Editing a minibinder against an integron-associated effector binding protein

Our target was an integron-associated effector binding protein from the Terrabacteria group, or possibly one domain of it: MEFKINPYIGAGRVLLGMTPNEVQEALGAYPKKKFRKFKDDDFETDSYEWCYVYYKEPGICEAIEFHAPSSVTFNEQNLLGRPYAEVRDILKQYDDTLQFEESGLTSIRFGFGLYAPFAGDEPSEPVEGVIVFEKGYYD

The starting binder had 75 residues: MRLRSIKRVLSRVLWLARTLRKGGSVEDLKELLKQAVEDEEFEELIELVEEAEEIEDEGELAEMISRYAERIASQ

Backbone model:
């Protein structure tokens, strides 16, 4: 399934602001499981074949974290499974305000981030996750 | 010893706490670390978990974990 990032709106058929039932309909699937990442979470996270979906009060999607096996694109560029350094260098051409960390990067300008567990030490290792988040997520 | 596996687990713990939770509570970070170490049975990290229990500031704990991960990755 292909997920084209639309900054601060969603990716493919899944949109920020959707309820769990709306995400289910958009993906045509039930979540494989539900869990809380933190003990004090008010809402369970839904785990799908392609992504984790995170919800906030009153039960709407605030962020979507894509993982293999999914095809996630930004500006026609595949993000998942490619060498982190390669994707990083491409993204620098579109956003000169990228925020870098040991485990990846975040583009506030375009509302997504990359998870690459070896980004700091072995930047040739692949991007393993892409998070698409709502406006104001880090405020 | 699986240094690479340890690095991956610590990176994921930090990702969950810092990026996804937006700097969640120190107690959340402690619980994530403890659970990850127990699930993976990383005996090498028992002292790290014990040190983590004494830290009351989330940012300080995240930095300690990050420095540990960086140190083992450079080995």
């Amino acid at each position: 399934m292909e997920f084209k990032i639309n900054p601060y709106i969603g990716a493919g058929r899944v949109l920020l602001g959707m309820t769990p039932n709306e995400v289910q309909e958009a993906l045509g699937a039930y979540p494989k499981k539900k869990f809380r990442k933190f003990k004090d979470d008010d809402f369970e996270t839904d785990s799908y074949e392609w992504c984790y979906v995170y919800y906030k009060e009153p039960g709407i999607c605030e962020a979507i974290e894509f993982h293999a096996p999914s095809s996630v694109t930004f500006n026609e560029q595949n993000l998942l499974g490619r060498p982190y350094a390669e994707v990083r260098d491409i993204l620098k051409q579109y956003d000169d305000t990228l925020q870098f960390e040991e485990s990846g990067l975040t583009s506030i300008r375009f509302g997504f981030g990359l998870y690459a567990p070896f980004a700091g030490d072995e930047p040739s290792e692949p991007v393993e996750g892409v998070i698409v988040f709502e406006k104001g997520y880090y405020d | 010893m699986r240094l690479r596996s340890i690095k991956r687990v610590l990176s994921r713990v930090l990702w969950l706490a810092r990026t996804l939770r937006k700097g969640g509570s120190v107690e959340d970070l402690k619980e994530l670390l403890k659970q990850a170490v127990e699930d993976e049975e990383f005996e090498e990290l028992i002292e790290l978990v014990e040190e983590a229990e004494e830290i009351e500031d989330e940012g300080e704990l995240a930095e300690m974990i990050s420095r540990y991960a960086e140190r083992i990755a450079s080995q």

Nothing was measured in the lab: the structures were predicted, and each effect was judged by how the model rated the interface.

The site combined strands and loops. The binder's first helix ran from the target's P117, F118 and their acidic neighbours, across Y115, E65 and I131, to Y54 and Y138. The following loop and second helix met the target's loop from K37 to D40. Each mutant was built on the best design so far, the working design, and compared with it. All edits were to the binder.

We began with R4→S + R8→L + L16→F + L20→Y, which ranked far lower. In the first helix, R4 and R8 had lain against the target's F118 and paired with its glutamates, while L16 and L20 touched its K37. The mutant had no reliable pose, so lost charge and added bulk were both possible causes.

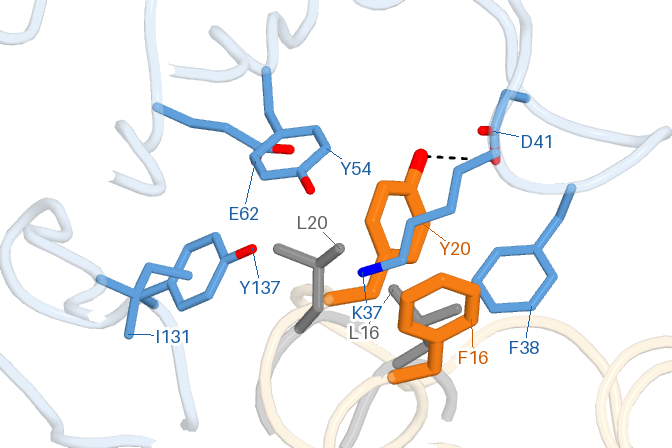
L20→Y and L16→F near the target's K37, Y54 and I131, with old side chains gray, new ones orange and target residues blue. These views use one predicted model apiece and draw its polar contacts as dashes; a bond that most other predictions lack is treated as absent in the text.

With G23→P + D28→K, the ranking stayed about level. In the second helix, K28 replaced an acid near the target's D40 with a salt bridge, while P23, in the loop, found no steady partner. The binder's K7 lost its bridge to D121, perhaps offsetting the gain. We kept the starting design.

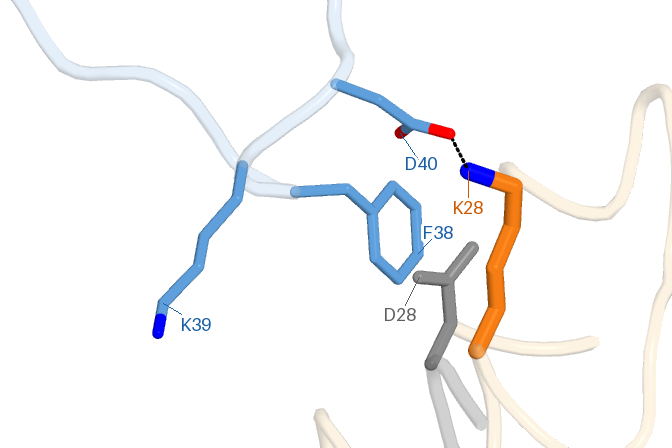
D28→K beside the target's F38, K39 and D40.

Next, R4→F + W15→L + L32→A + A73→K scored far below the start and could not be placed with confidence. W15 had filled a patch formed by the target's L114, Y115 and I131, and L32 had rested on F38. Shrinking both plausibly cost nonpolar contact, though R4's salt bridges were also given up.

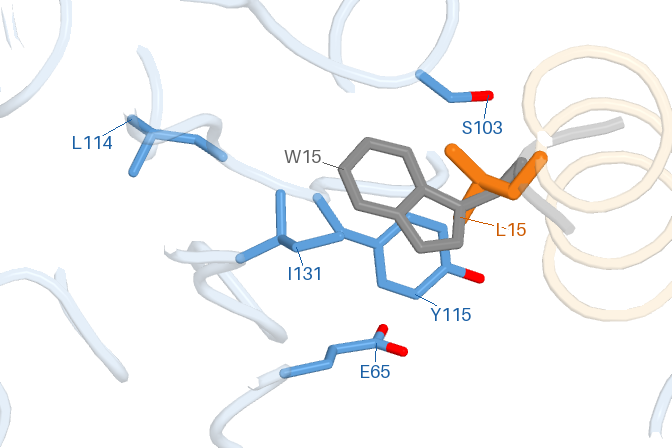
W15→L among the target's E65, Y115 and I131, with the mutant laid onto the earlier design's pose.

For R8→F + L20→A + E31→Y + L32→F, predicted affinity decreased sharply, and the pose was uncertain. Aromatic rings could not replace the salt bridges from R8 to the target's E128 or from E31 to its K39, and alanine offered little to Y54. Any of these might have mattered.

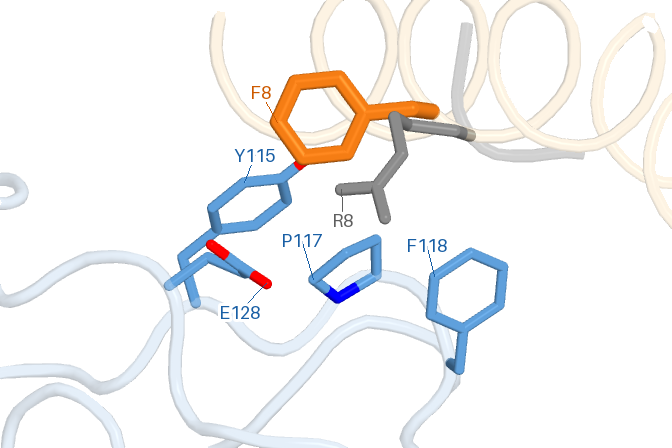
R8→F near the target's P117, F118 and E128.

R12→H + R21→K left predicted affinity essentially unchanged. H12 still lay on the target's Y115, giving up arginine's bridge to E65 but also its like-charge encounter with K37, a possibly even trade. In the loop, K21 kept contact with F38 and D40 and reached D41. Neither edit was retained.

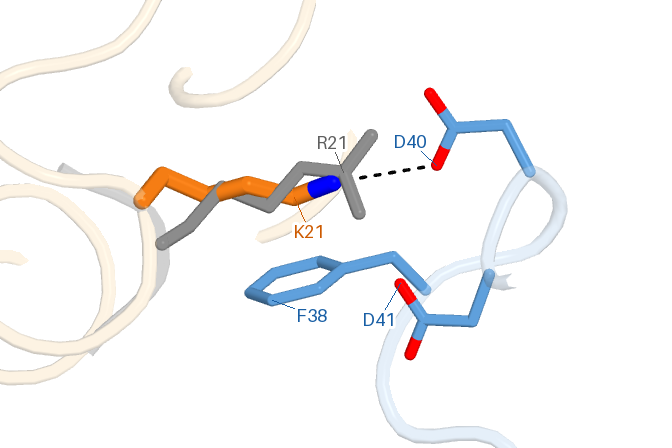
R21→K beside the target's F38, D40 and D41.

The mutant L16→R + R21→P ranked worse, with no dependable pose. It put a positive charge where leucine had touched the target's K37, and removed the side chain that had reached F38 and D40. Repulsion or a constrained loop could have explained the drop.

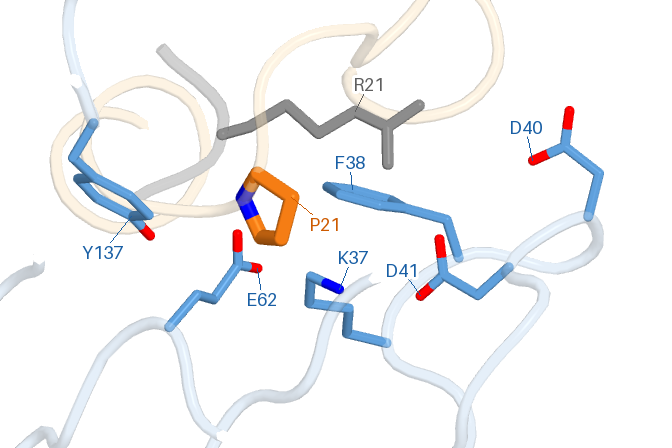
R21→P near the target's K37, F38 and D40.

T19→I + E70→G made no real difference to the ranking. I19 packed against the target's I131, but the backbone hydrogen bond to Y138 disappeared, as did the contact between the binder's L16 and the target's K37. Removing the fourth helix's acid from beside the target's E102 brought no net benefit in this pair.

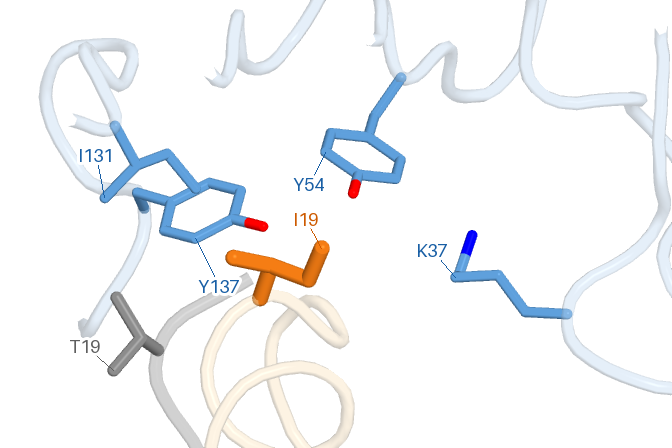
T19→I near the target's Y54, I131 and Y137, with the old binder laid onto the new pose.

Under R4→M + R8→W, the modelled interface deteriorated and its geometry became uncertain. Both new side chains could in principle cover the target's F118, but neither could form salt bridges with E122, E125 or E128. This suggested that nonpolar contact alone was insufficient here. The start remained our working design.

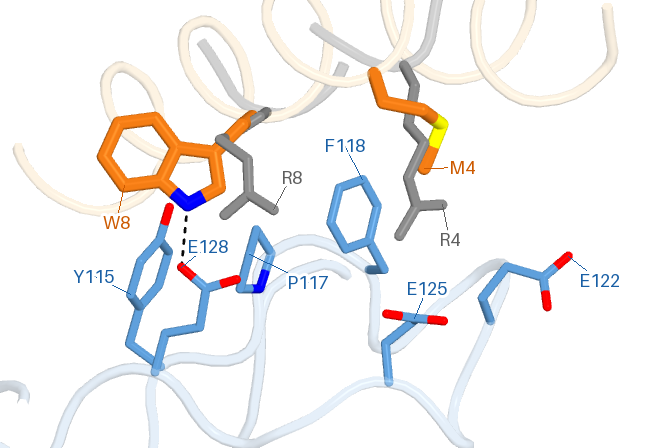
R8→W and R4→M near the target's F118, E122, E125 and E128.

Then came K7→R + W15→F + R18→E + R21→F, and predicted affinity increased greatly. The pose shifted. R7 held on to the target's F118 and D121 and added a bridge to E122. F15 stayed on Y115 and I131, without tryptophan's hydrogen bond to E65. F21 traded the bridge to D40 for packing against K37, F38 and Y54, a good setting for an aromatic ring. E18 had no stable partner.

The binder's T19 now hydrogen-bonded to the target's E101, and L20 reached I131, while L16 and L20 both left K37. Closer nonpolar packing was a plausible explanation, but no edit could be credited individually. All four entered the working design.

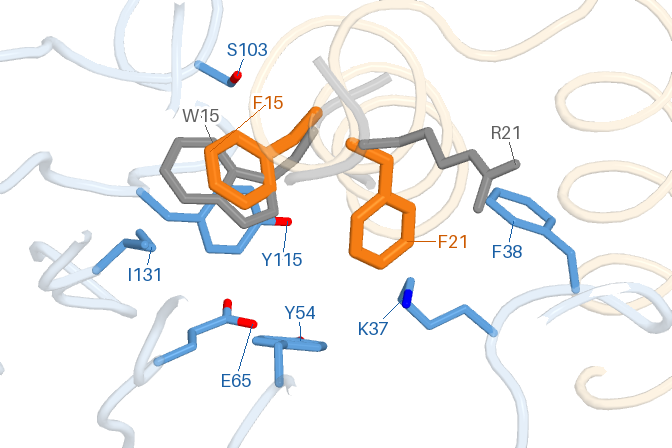
W15→F and R21→F among the target's K37, F38, Y54, Y115 and I131.

On this background, G23→P + D28→K ranked higher. K28 again paired with the target's D40, but this time P23 also rested on F38. Elsewhere, the binder's F15 gained contact with S103, and its L20 with Y137. The shifted pose may have brought proline within reach of F38, which would explain why a previously neutral pair now helped. We carried both edits forward.

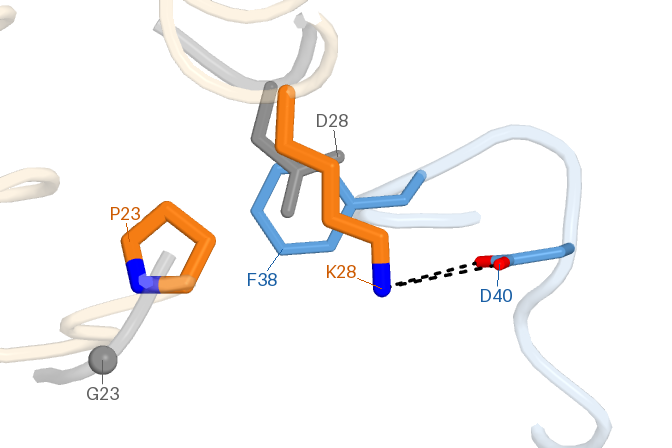
D28→K and G23→P beside the target's F38 and D40.

R8→V + L20→I scored well below that working design, a large fall with no trustworthy pose. Valine could not reproduce R8's bridge to the target's E128. L20 had sat against Y54, I131 and Y137, and although isoleucine is the same size, its branching near the backbone might have fitted poorly.

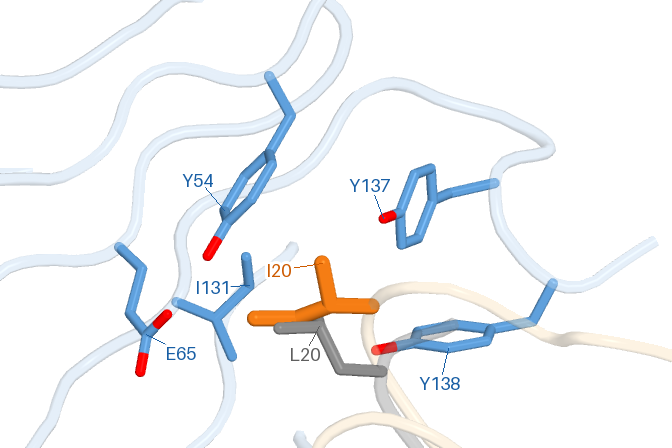
L20→I among the target's Y54, I131 and Y137.

With F15→W + E41→G + D57→S + I72→V, predicted affinity decreased. Tryptophan touched the target's G104 and L114 but lost I131, and the binder's E18 came close to the like-charged E101. The other edited positions had no lasting target contact before or after. The larger ring was thus the natural suspect, although effects on the binder's own fold could not be excluded.

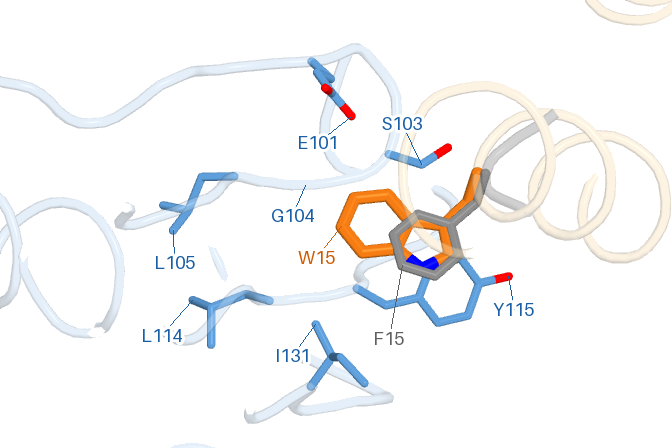
F15→W among the target's S103, G104, L114, Y115 and I131.

The combination R4→T + R7→K + K28→F + L32→Y ranked much worse, and the model could not settle its position. It removed the charges that had paired with the target's E125 and D40, shortened the side chain reaching D121 and E122, and put larger rings beside F38. Both ends of the interface were probably disturbed.

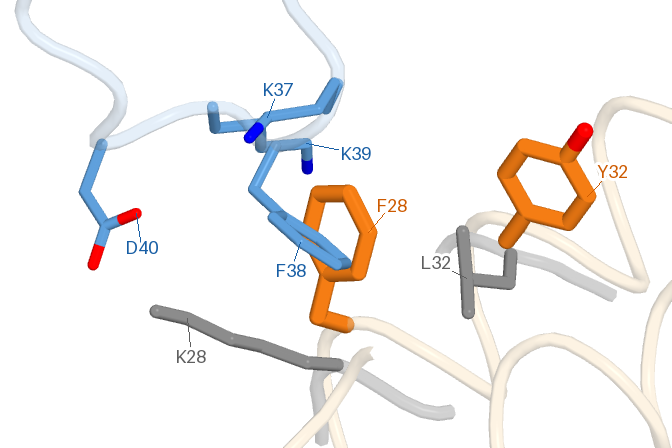
K28→F and L32→Y near the target's F38 and D40, with the mutant laid onto the earlier design's pose.

After S11→D + R12→N, the modelled interface deteriorated severely, leaving no credible pose. S11 had donated a hydrogen bond to the backbone of the target's P117, where a charged aspartate would likely be unwelcome. Asparagine offered neither R12's bridge to E65 nor its long contact surface for Y115.

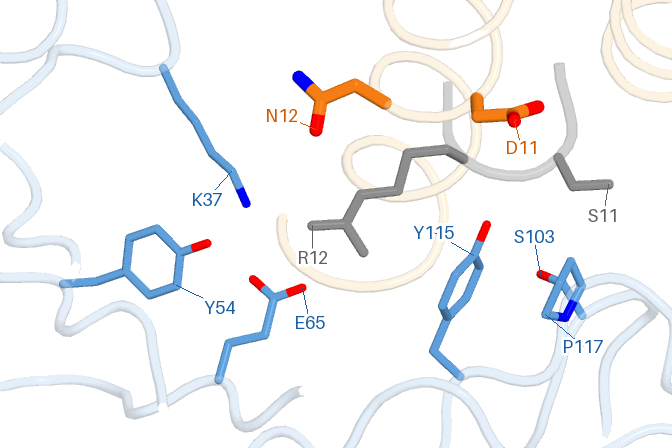
R12→N and S11→D near the target's E65, Y115 and P117.

R4→Y + R12→K also ranked far lower, without a well-defined pose. Lysine preserved the charge facing the target's E65, though not arginine's flat tip, which suits a ring like Y115. Tyrosine could not replace R4's bridges to E122 and E125. The outcome therefore did not establish that lysine itself was unsuitable.

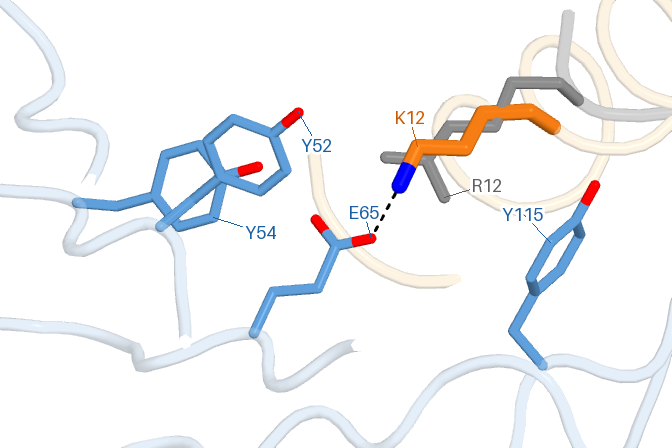
R12→K near the target's Y52, E65 and Y115.

Predicted affinity fell steeply for F15→R + L20→V, and no convincing pose emerged. Both original residues had packed on the target's I131, flanked by tyrosines. Putting a charge in this largely nonpolar patch while shortening the neighbouring leucine probably undermined the middle of the interface.

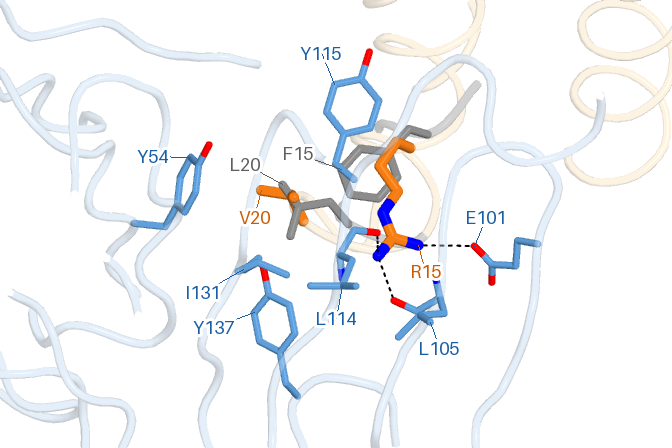
F15→R and L20→V near the target's Y54, Y115, I131 and Y137.

The pair R12→F + L32→V scored far below the working design, again with uncertain placement. Phenylalanine might have covered the target's Y115 but offered E65 no polar partner, and valine had less reach toward F38. Since histidine had been tolerated at position 12 in the starting background, loss of that salt bridge alone was not a secure explanation.

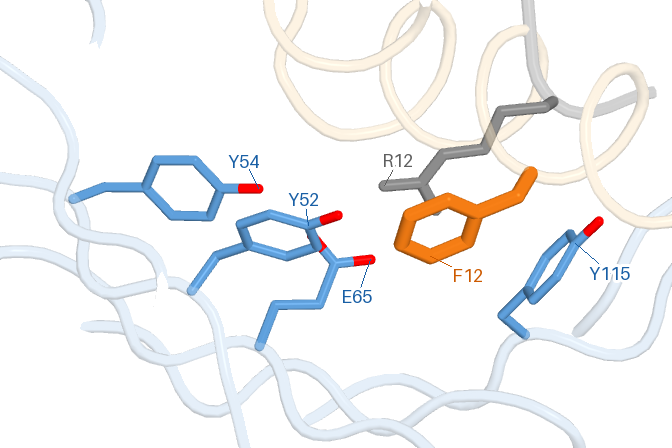
R12→F near the target's Y52, E65 and Y115.

For R4→D + L20→W, the ranking was far worse and the pose unresolved. Aspartate brought negative charge to a position that had faced the target's E122 and E125. Tryptophan may also have crowded the space between Y54, I131 and Y137.

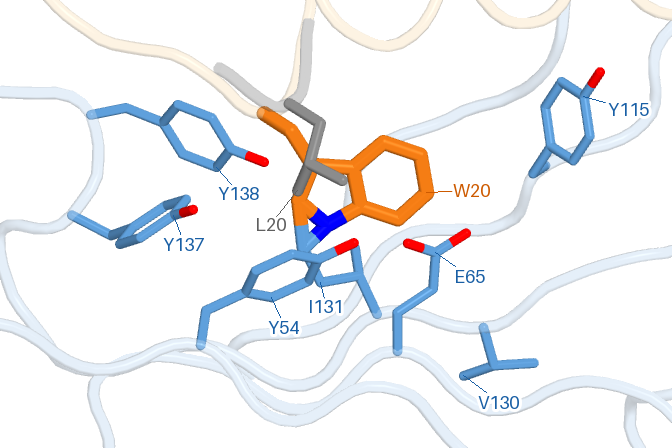
L20→W among the target's Y54, I131 and Y137.

With S11→A + A69→I, the modelled interface improved. A11 kept the packing against the target's P117 without serine's hydrogen bond, while position 69, in the fourth helix, stayed out of steady contact. The contacts did not explain the gain. Alanine favors helices, and isoleucine might have firmed up the fold, but neither idea was tested separately. We kept both edits.

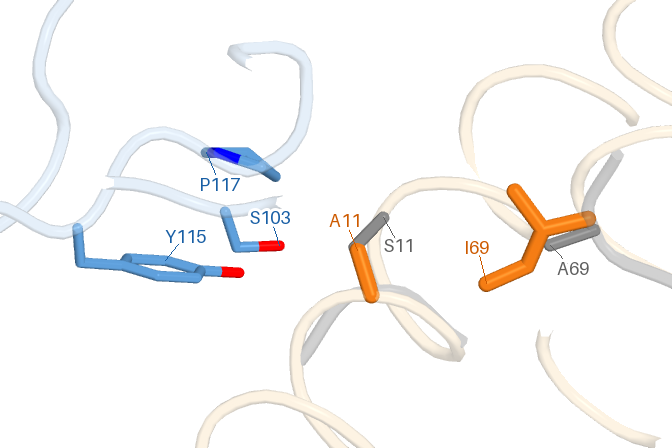
S11→A and A69→I, with the target's S103, Y115 and P117 drawn.

That gave the best design overall, carrying K7→R + S11→A + W15→F + R18→E + R21→F + G23→P + D28→K + A69→I. It ranked far higher than the start, and its interface was confidently predicted: MRLRSIRRVLARVLFLAETLFKPGSVEKLKELLKQAVEDEEFEELIELVEEAEEIEDEGELAEMISRYIERIASQ

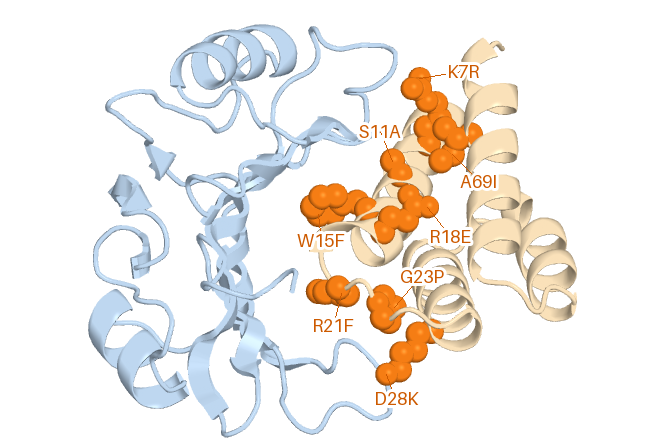
The final complex, with the target pale blue, the binder pale orange and side chains that differ from the start as orange spheres.

So what did this target want? Because edits always came in groups, the preferences at individual positions remained inferences. At one end, the predictions favored arginines at binder positions 4, 7 and 8, lying against the target's F118 and reaching D121, E122, E125 and E128. In the middle, they favored a small, uncharged residue at 11 against P117, arginine at 12 between E65 and Y115, phenylalanine at 15 on Y115 and I131, and leucine at 20 on Y54 and I131. Around the target's F38, they favored an aromatic ring at 21, proline at 23 and leucine at 32, with lysine at 28 to meet D40.

The predictions argued against charge at 11 or 15, and against disturbing R4, R8, L20 or L32, since every mutant that replaced any of them ranked lower. The favored pattern was well-fitted nonpolar side chains on the target's aromatic surface, bordered by positive charges reaching its acids.